Substitutions in a minibinder against a DUF968 domain

The binder covered a patch of a DUF968 domain-containing protein from Enterobacteriaceae where helix meets loop. The helical part offered exposed hydrophobic side chains with acidic ones alongside, while the neighbouring loops contributed arginines, aromatic rings and the end of the chain. All structures and binding outcomes described here were predicted by computation, and none came from an assay.

Target sequence: KTVVSIAVDPESPESFMRRPKRCRWVNEKYTRWVKTQPCACCGKPADDPHHLIGHGQGGMGTKSHDIFTLPLCREHHNELHADPLAFEKKYGSQIELIFRFLDHAFATGVLG

Starting binder sequence: QEFDFEKYEIPEEYSEEEKIEIRFFFRMAKKYPEKFKSPKMRKIFREMGYDFEKDFPDFWKLLQ

Here is the predicted structure of the unmutated complex.
């Protein structure tokens, strides 16, 4: 009850009855860590973190959540953007690559 | 024995974008139930706009 009355209240009846608005999760500390990791495709140094594209994510002018990023070297980053379907046929879907990368993030304690 | 998360019915008022990421998180929770329940991960989900305990109560039964 007193928790309900303190500041922003995620447990308020209105929050529950009106579905919470989706917000892009942004965490620069996490994405800087992702940038330090080897390319998910080849193990070479990564370029800027790649945010998931397609799969219903990353519409015009928006990025997906920072948790949905991969370390990719410049060459694989460019390959993915040039032809996502061909990339995914060759290396596996972005969803699966991110899931596997998150195994690593959990194992190191960066997440979880 | 194991629930098929591909068959979990997500309410239609969720966008396709939201449904895809919710199913991703269900899969994470199945593999890493303790990490998914951690205060750190719950904070991240709330920042995204999700409270899985309140929004998908039957989901938690599936993690037993």
């Amino acid at each position: 009850k007193t928790v309900v009355s303190i500041a922003v209240d995620p447990e308020s009846p209105e929050s529950f009855m009106r579905r919470p608005k989706r917000c892009r999760w942004v965490n620069e500390k996490y994405t800087r860590w992702v940038k330090t990791q080897p390319c998910a495709c080849c193990g070479k140094p990564a370029d800027d973190p790649h945010h998931l594209i397609g799969h219903g994510q990353g519409g015009m002018g928006t990025k997906s959540h920072d948790i949905f990023t991969l370390p990719l070297c410049r060459e694989h980053h460019n390959e993915l953007h040039a032809d996502p379907l061909a990339f995914e046929k060759k290396y596996g879907s972005q969803i699966e690559l991110i899931f596997r990368f998150l195994d690593h993030a959990f194992a190191t304690g960066v997440l979880g | 024995q194991e629930f098929d998360f591909e068959k979990y019915e997500i309410p239609e008022e969720y966008s396709e974008e939201e449904k895809i990421e919710i199913r991703f998180f269900f899969r994470m929770a199945k593999k890493y139930p303790e990490k998914f329940k951690s205060p750190k991960m719950r904070k991240i989900f709330r920042e995204m706009g999700y409270d899985f305990e309140k929004d998908f109560p039957d989901f938690w039964k599936l993690l037993q």

The starting binder, with 64 residues, laid its first helix across the target's Phe68, Phe99 and Phe106 and its third against the target's Trp25. Each candidate was made from the incumbent, the best design so far, and compared with it.

The first candidate, E21Q with M48T, was expected to reduce affinity sharply. The binder's Glu21 had formed a salt bridge with target Arg22 and a hydrogen bond with His65. Its Met48 had rested on the target's Trp25, His65 and Ile67, with a backbone hydrogen bond to Cys23. A short, branched threonine may fill that space poorly, but no reliable pose emerged, and neither substitution could be singled out.

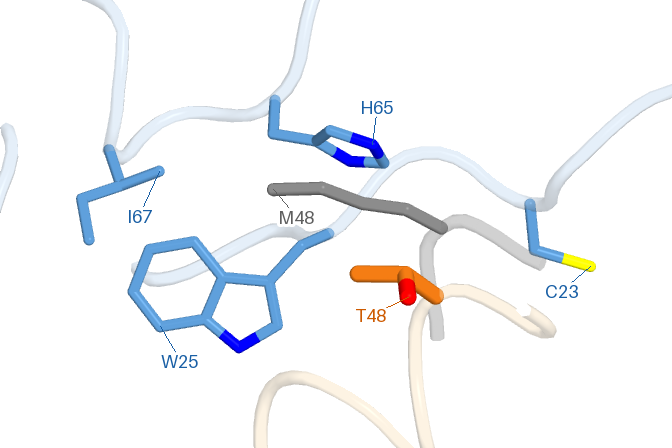
M48T is shown by target Cys23, Trp25, His65 and Ile67, with the old side chain gray, the new one orange and target residues blue. These views use one predicted model apiece and draw its polar contacts as dashes; some don't hold up in repeat predictions, and the text doesn't count them.

E21F with K31Q was also expected to reduce affinity. The new phenylalanine lay against target Gln57 and Phe68 but gave up the polar links to Arg22 and His65. Neutral Gln31 lost the lysine's salt bridge to target Asp103 and only grazed Phe99, so the pair removed ionic contacts at separate sites.

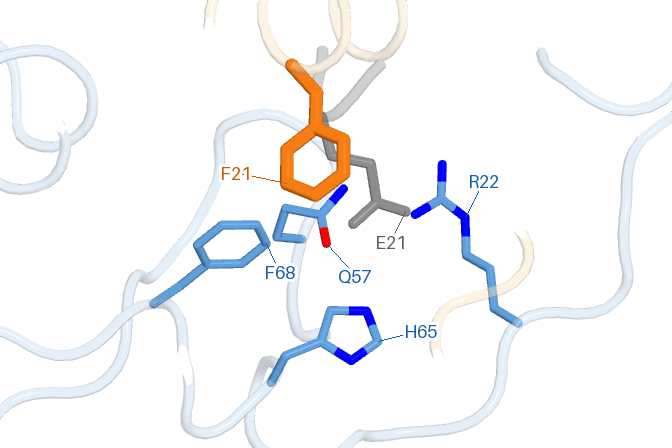
E21F is shown with target Arg22, Gln57, His65 and Phe68.

K31R with D55E was expected to enhance affinity, and this candidate became the incumbent. Arginine kept the lysine's contacts with target Phe99 and Asp103. In a binder loop, Asp55 had made no lasting contact, whereas the longer glutamate reached target Arg22. Binder Glu18 and Gly49 also bonded to that arginine as Glu17 let go. The new pairing plausibly helped, although neither substitution was tried alone.

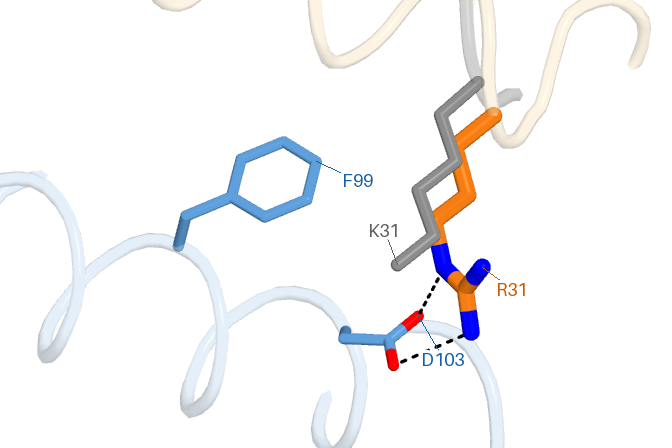
K31R is shown with target Phe99 and Asp103.

A large reduction in affinity was expected from F24Y with M41Q. Binder Phe24 had sat among the target's Phe68, Ile95, Ile98, Phe99 and Leu102. Tyrosine hydrogen-bonded to the Phe99 backbone but lost Leu102, while Gln41 stayed on target Phe106 and bonded to the Gly112 backbone. Both put polar groups in greasy surroundings, where the new bonds may not have repaid the cost of shedding water.

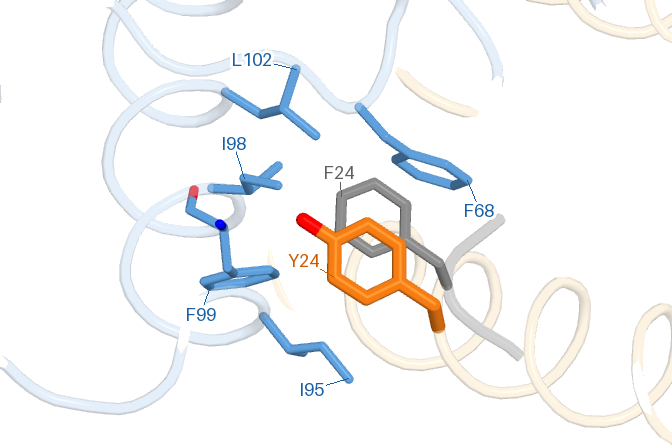
F24Y is shown among target Phe68, Ile95, Ile98, Phe99 and Leu102.

Pairing E18D with Y50W was expected to reduce affinity. Binder Glu18 had bridged the target's Arg19 and Arg22, but the shorter aspartate held only Arg22. Tryptophan leaned on Arg22 as the tyrosine had, so lost reach was a possible explanation.

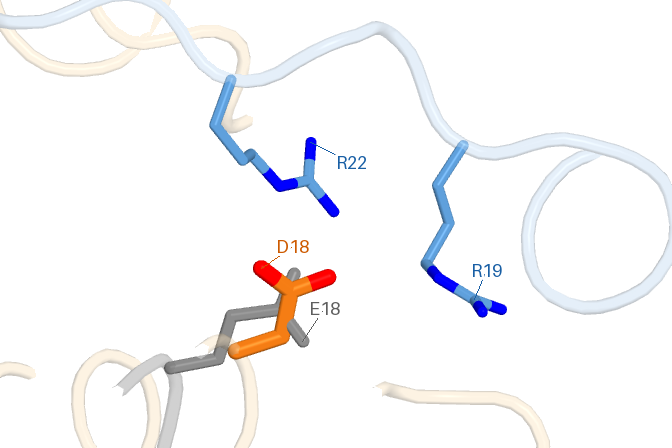
E18D is shown with target Arg19 and Arg22.

E6R was expected to leave affinity about the same. Neither side chain at this binder loop position engaged the target steadily. Target Arg22 traded binder Glu18 for Glu17 and Glu21, suggesting that its acidic partners were somewhat interchangeable.

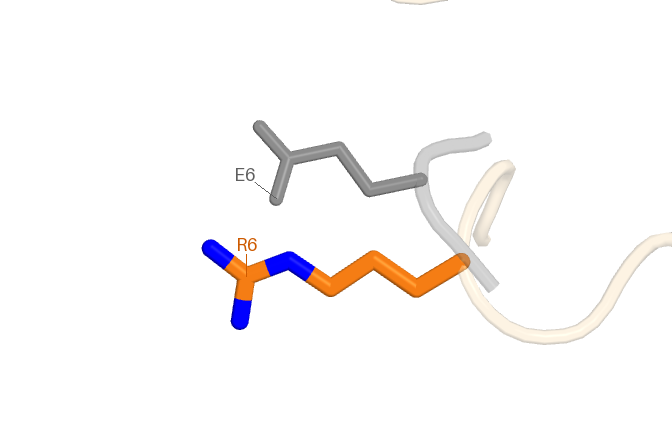
E6R is shown with the old binder laid onto the new pose and no target residue near enough to draw.

For S15E with R31A, the expectation was reduced affinity. Binder position 15 only brushed target Arg19, before and after. Alanine, however, lost the salt bridge to target Asp103 and most of the contact with Phe99. Together with the K31Q candidate, this suggested that position 31 benefited from a long, positive side chain.

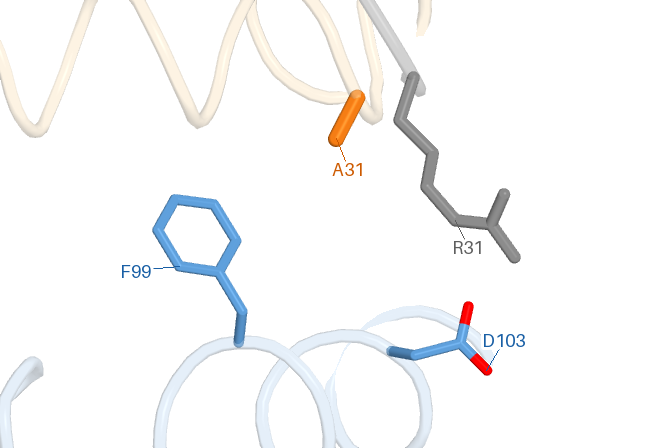
R31A is shown with target Phe99 and Asp103.

E13M with E21N was expected to reduce affinity. The binder's backbone bond from position 13 to target Arg19 disappeared, and the short Asn21 left target His65 and Phe68 for a hydrogen bond with Gln57. The whole pose shifted, making the loss hard to assign to one site.

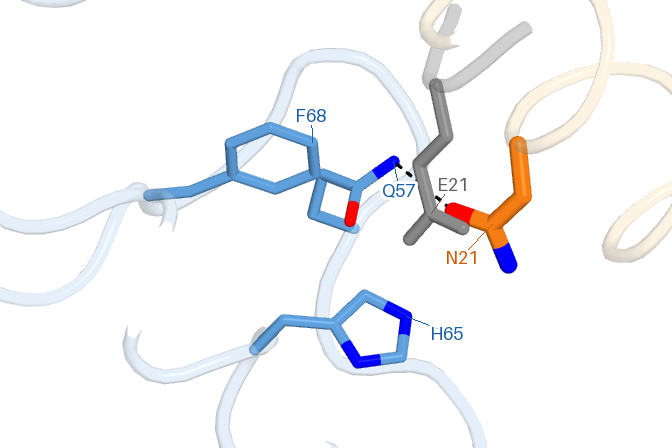
E21N is shown with target Gln57, His65 and Phe68.

Reduced affinity was likewise expected for Y14K with R27M. Binder Tyr14 had lain against target Arg19, whereas lysine found no stable partner. Methionine preserved Arg27's packing on target Phe99 but could not replace its salt bridge to Glu96, which may have been the more costly loss.

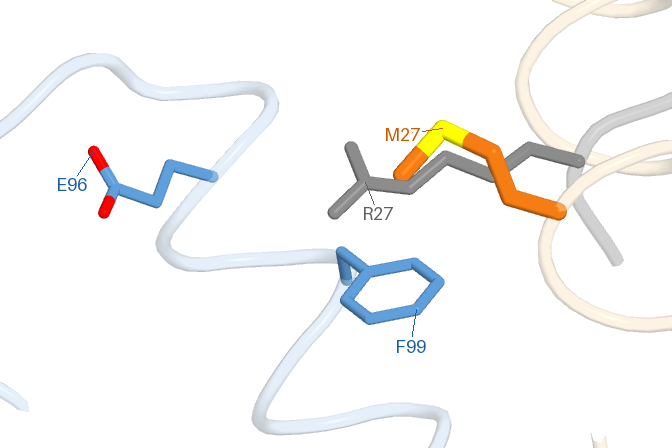
R27M is shown with target Glu96 and Phe99.

F24N, made alone, was expected to reduce affinity. Where phenylalanine had nestled into the target's hydrophobic cluster, asparagine only skimmed Phe68, Ile95, Phe99 and nearby polar residues. A small amide was presumably a poor match for so nonpolar a surface.

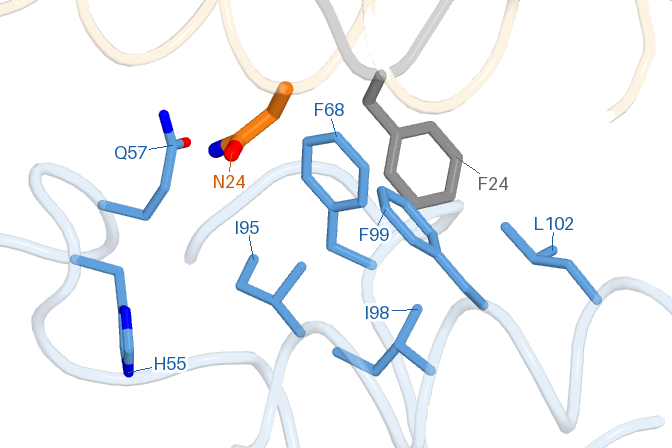
F24N is shown with target His55, Gln57, Phe68, Ile95, Ile98, Phe99 and Leu102.

Y14R with E16Q was expected to make little difference to affinity. Binder position 14 again lost its contact with target Arg19, and position 16 had no steady partner in either form. The tyrosine thus seemed dispensable, which pointed toward R27M in the earlier pair without isolating it.

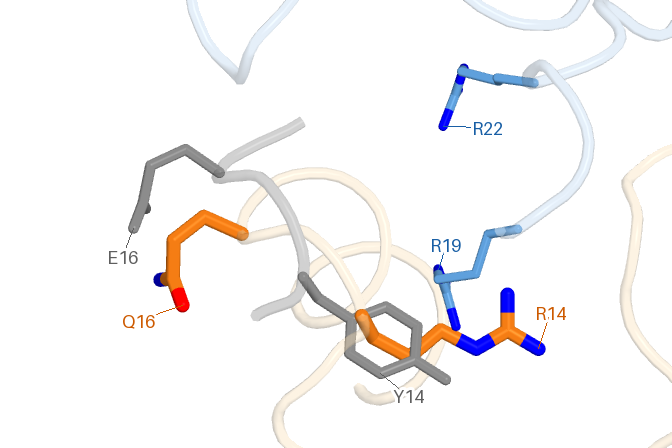
Y14R and E16Q are shown with target Arg19 and Arg22.

With M28I, expected affinity was essentially unchanged. Isoleucine kept the methionine's contact with target Phe106 and added Phe99, while binder Ile20 slipped off target His55. Either hydrophobic side chain appeared to serve, and the incumbent kept its methionine.

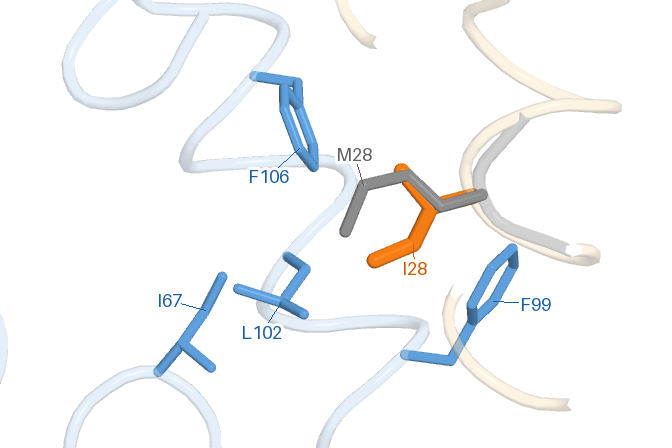
M28I is shown with target Ile67, Phe99, Leu102 and Phe106.

The single substitution F25L was expected to reduce affinity. The binder's phenylalanine had packed against target Phe68, but leucine made no sustained contact. This position probably needed the reach or flat face of the ring.

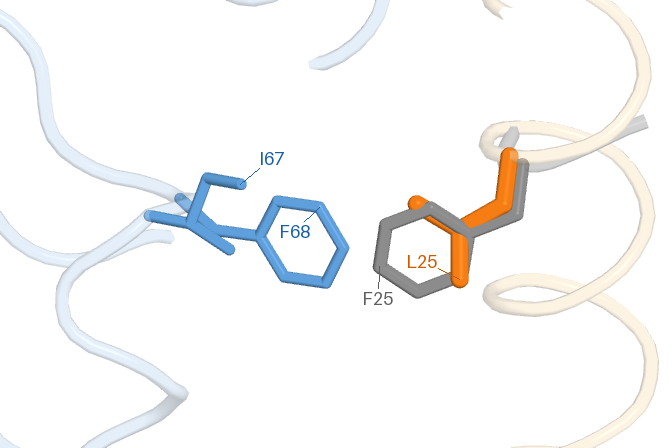
F25L is shown with target Ile67 and Phe68.

E21K with K40Q was expected to enhance affinity, and both substitutions were carried into a new incumbent. Lys21 lost the hydrogen bond to target His65 but stayed on Phe68, so an acid was evidently not essential there. Binder Lys40 had merely rested against the target's terminal Gly112. Glutamine hydrogen-bonded to the backbones of Val110 and Gly112 and packed against Leu111. Its amide, both donor and acceptor, seemed suited to exposed backbone, though the gain belonged to the pair.

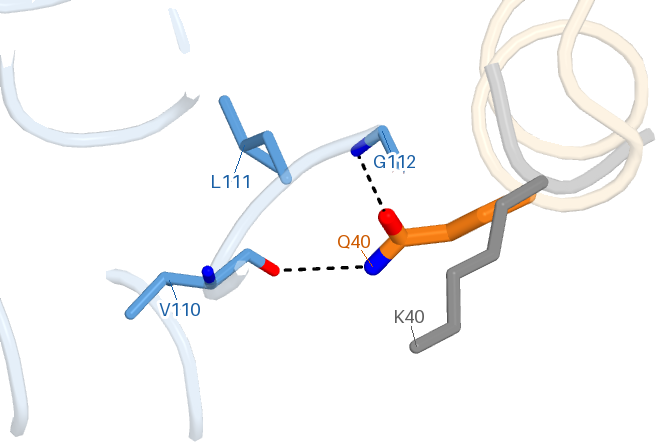
K40Q is shown with target Val110, Leu111 and Gly112.

E47R was expected to reduce affinity. Binder Glu47 had both packed against and hydrogen-bonded to target Trp25, while arginine made only glancing contact with Trp25 and Cys23. A carboxylate can accept a hydrogen bond from an indole and an arginine side chain cannot, which likely explained the difference.

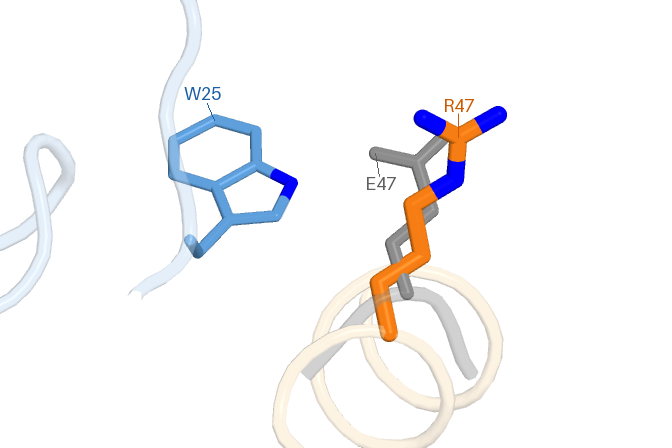
E47R is shown with target Trp25.

F24L was expected to enhance affinity and displaced the incumbent. Leucine retained target Phe68 and Phe99 but gave up Ile95, Ile98 and Leu102, while binder Met28 gained contact with Phe99 and Leu102. The smaller side chain may have let the helix settle differently while staying nonpolar, unlike tyrosine or asparagine. The contacts alone did not fully explain the gain.

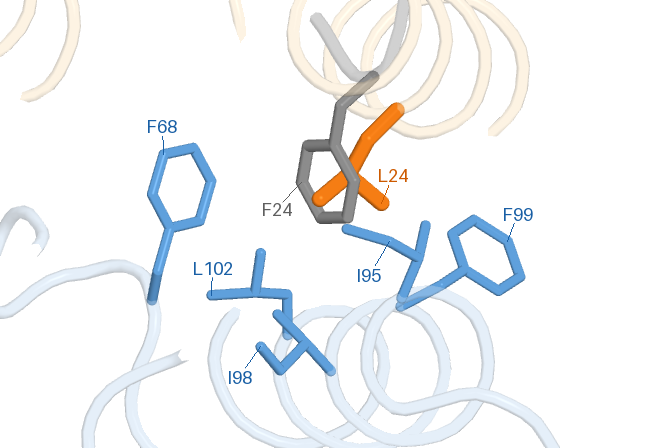
F24L is shown among target Phe68, Ile95, Ile98, Phe99 and Leu102.

That candidate was the best overall, combining E21K, F24L, K31R, K40Q and D55E. Its interface was predicted confidently, and it was expected to enhance affinity greatly over the starting binder.

Final binder sequence: QEFDFEKYEIPEEYSEEEKIKIRLFFRMAKRYPEKFKSPQMRKIFREMGYDFEKEFPDFWKLLQ

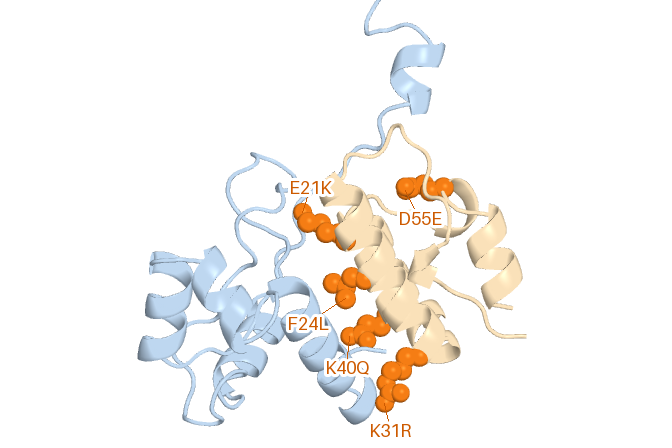
The final complex is shown with the target pale blue, the binder pale orange and the side chains that differ from the start as orange spheres.

The predictions favored a hydrophobic centre on the binder's first helix, covering the target's Phe68, Phe99, Leu102 and Phe106. That meant leucine at binder position 24, phenylalanine at 25, and methionine or isoleucine at 28. Beside it, they favored long, basic residues at 27 and 31, facing target Glu96 and Asp103. On the loop side, the preferred designs offered Glu18 and Glu55 to target Arg22, Glu47 and Met48 to target Trp25, and Gln40 to the backbone at the target's chain end, though several of these were only tested in pairs.

The predictions argued against polar groups at binder position 24, a smaller side chain at 25, arginine at 47 and, less directly, loss of charge at 27 or 31. Binder positions 6, 14 and 16 appeared more forgiving.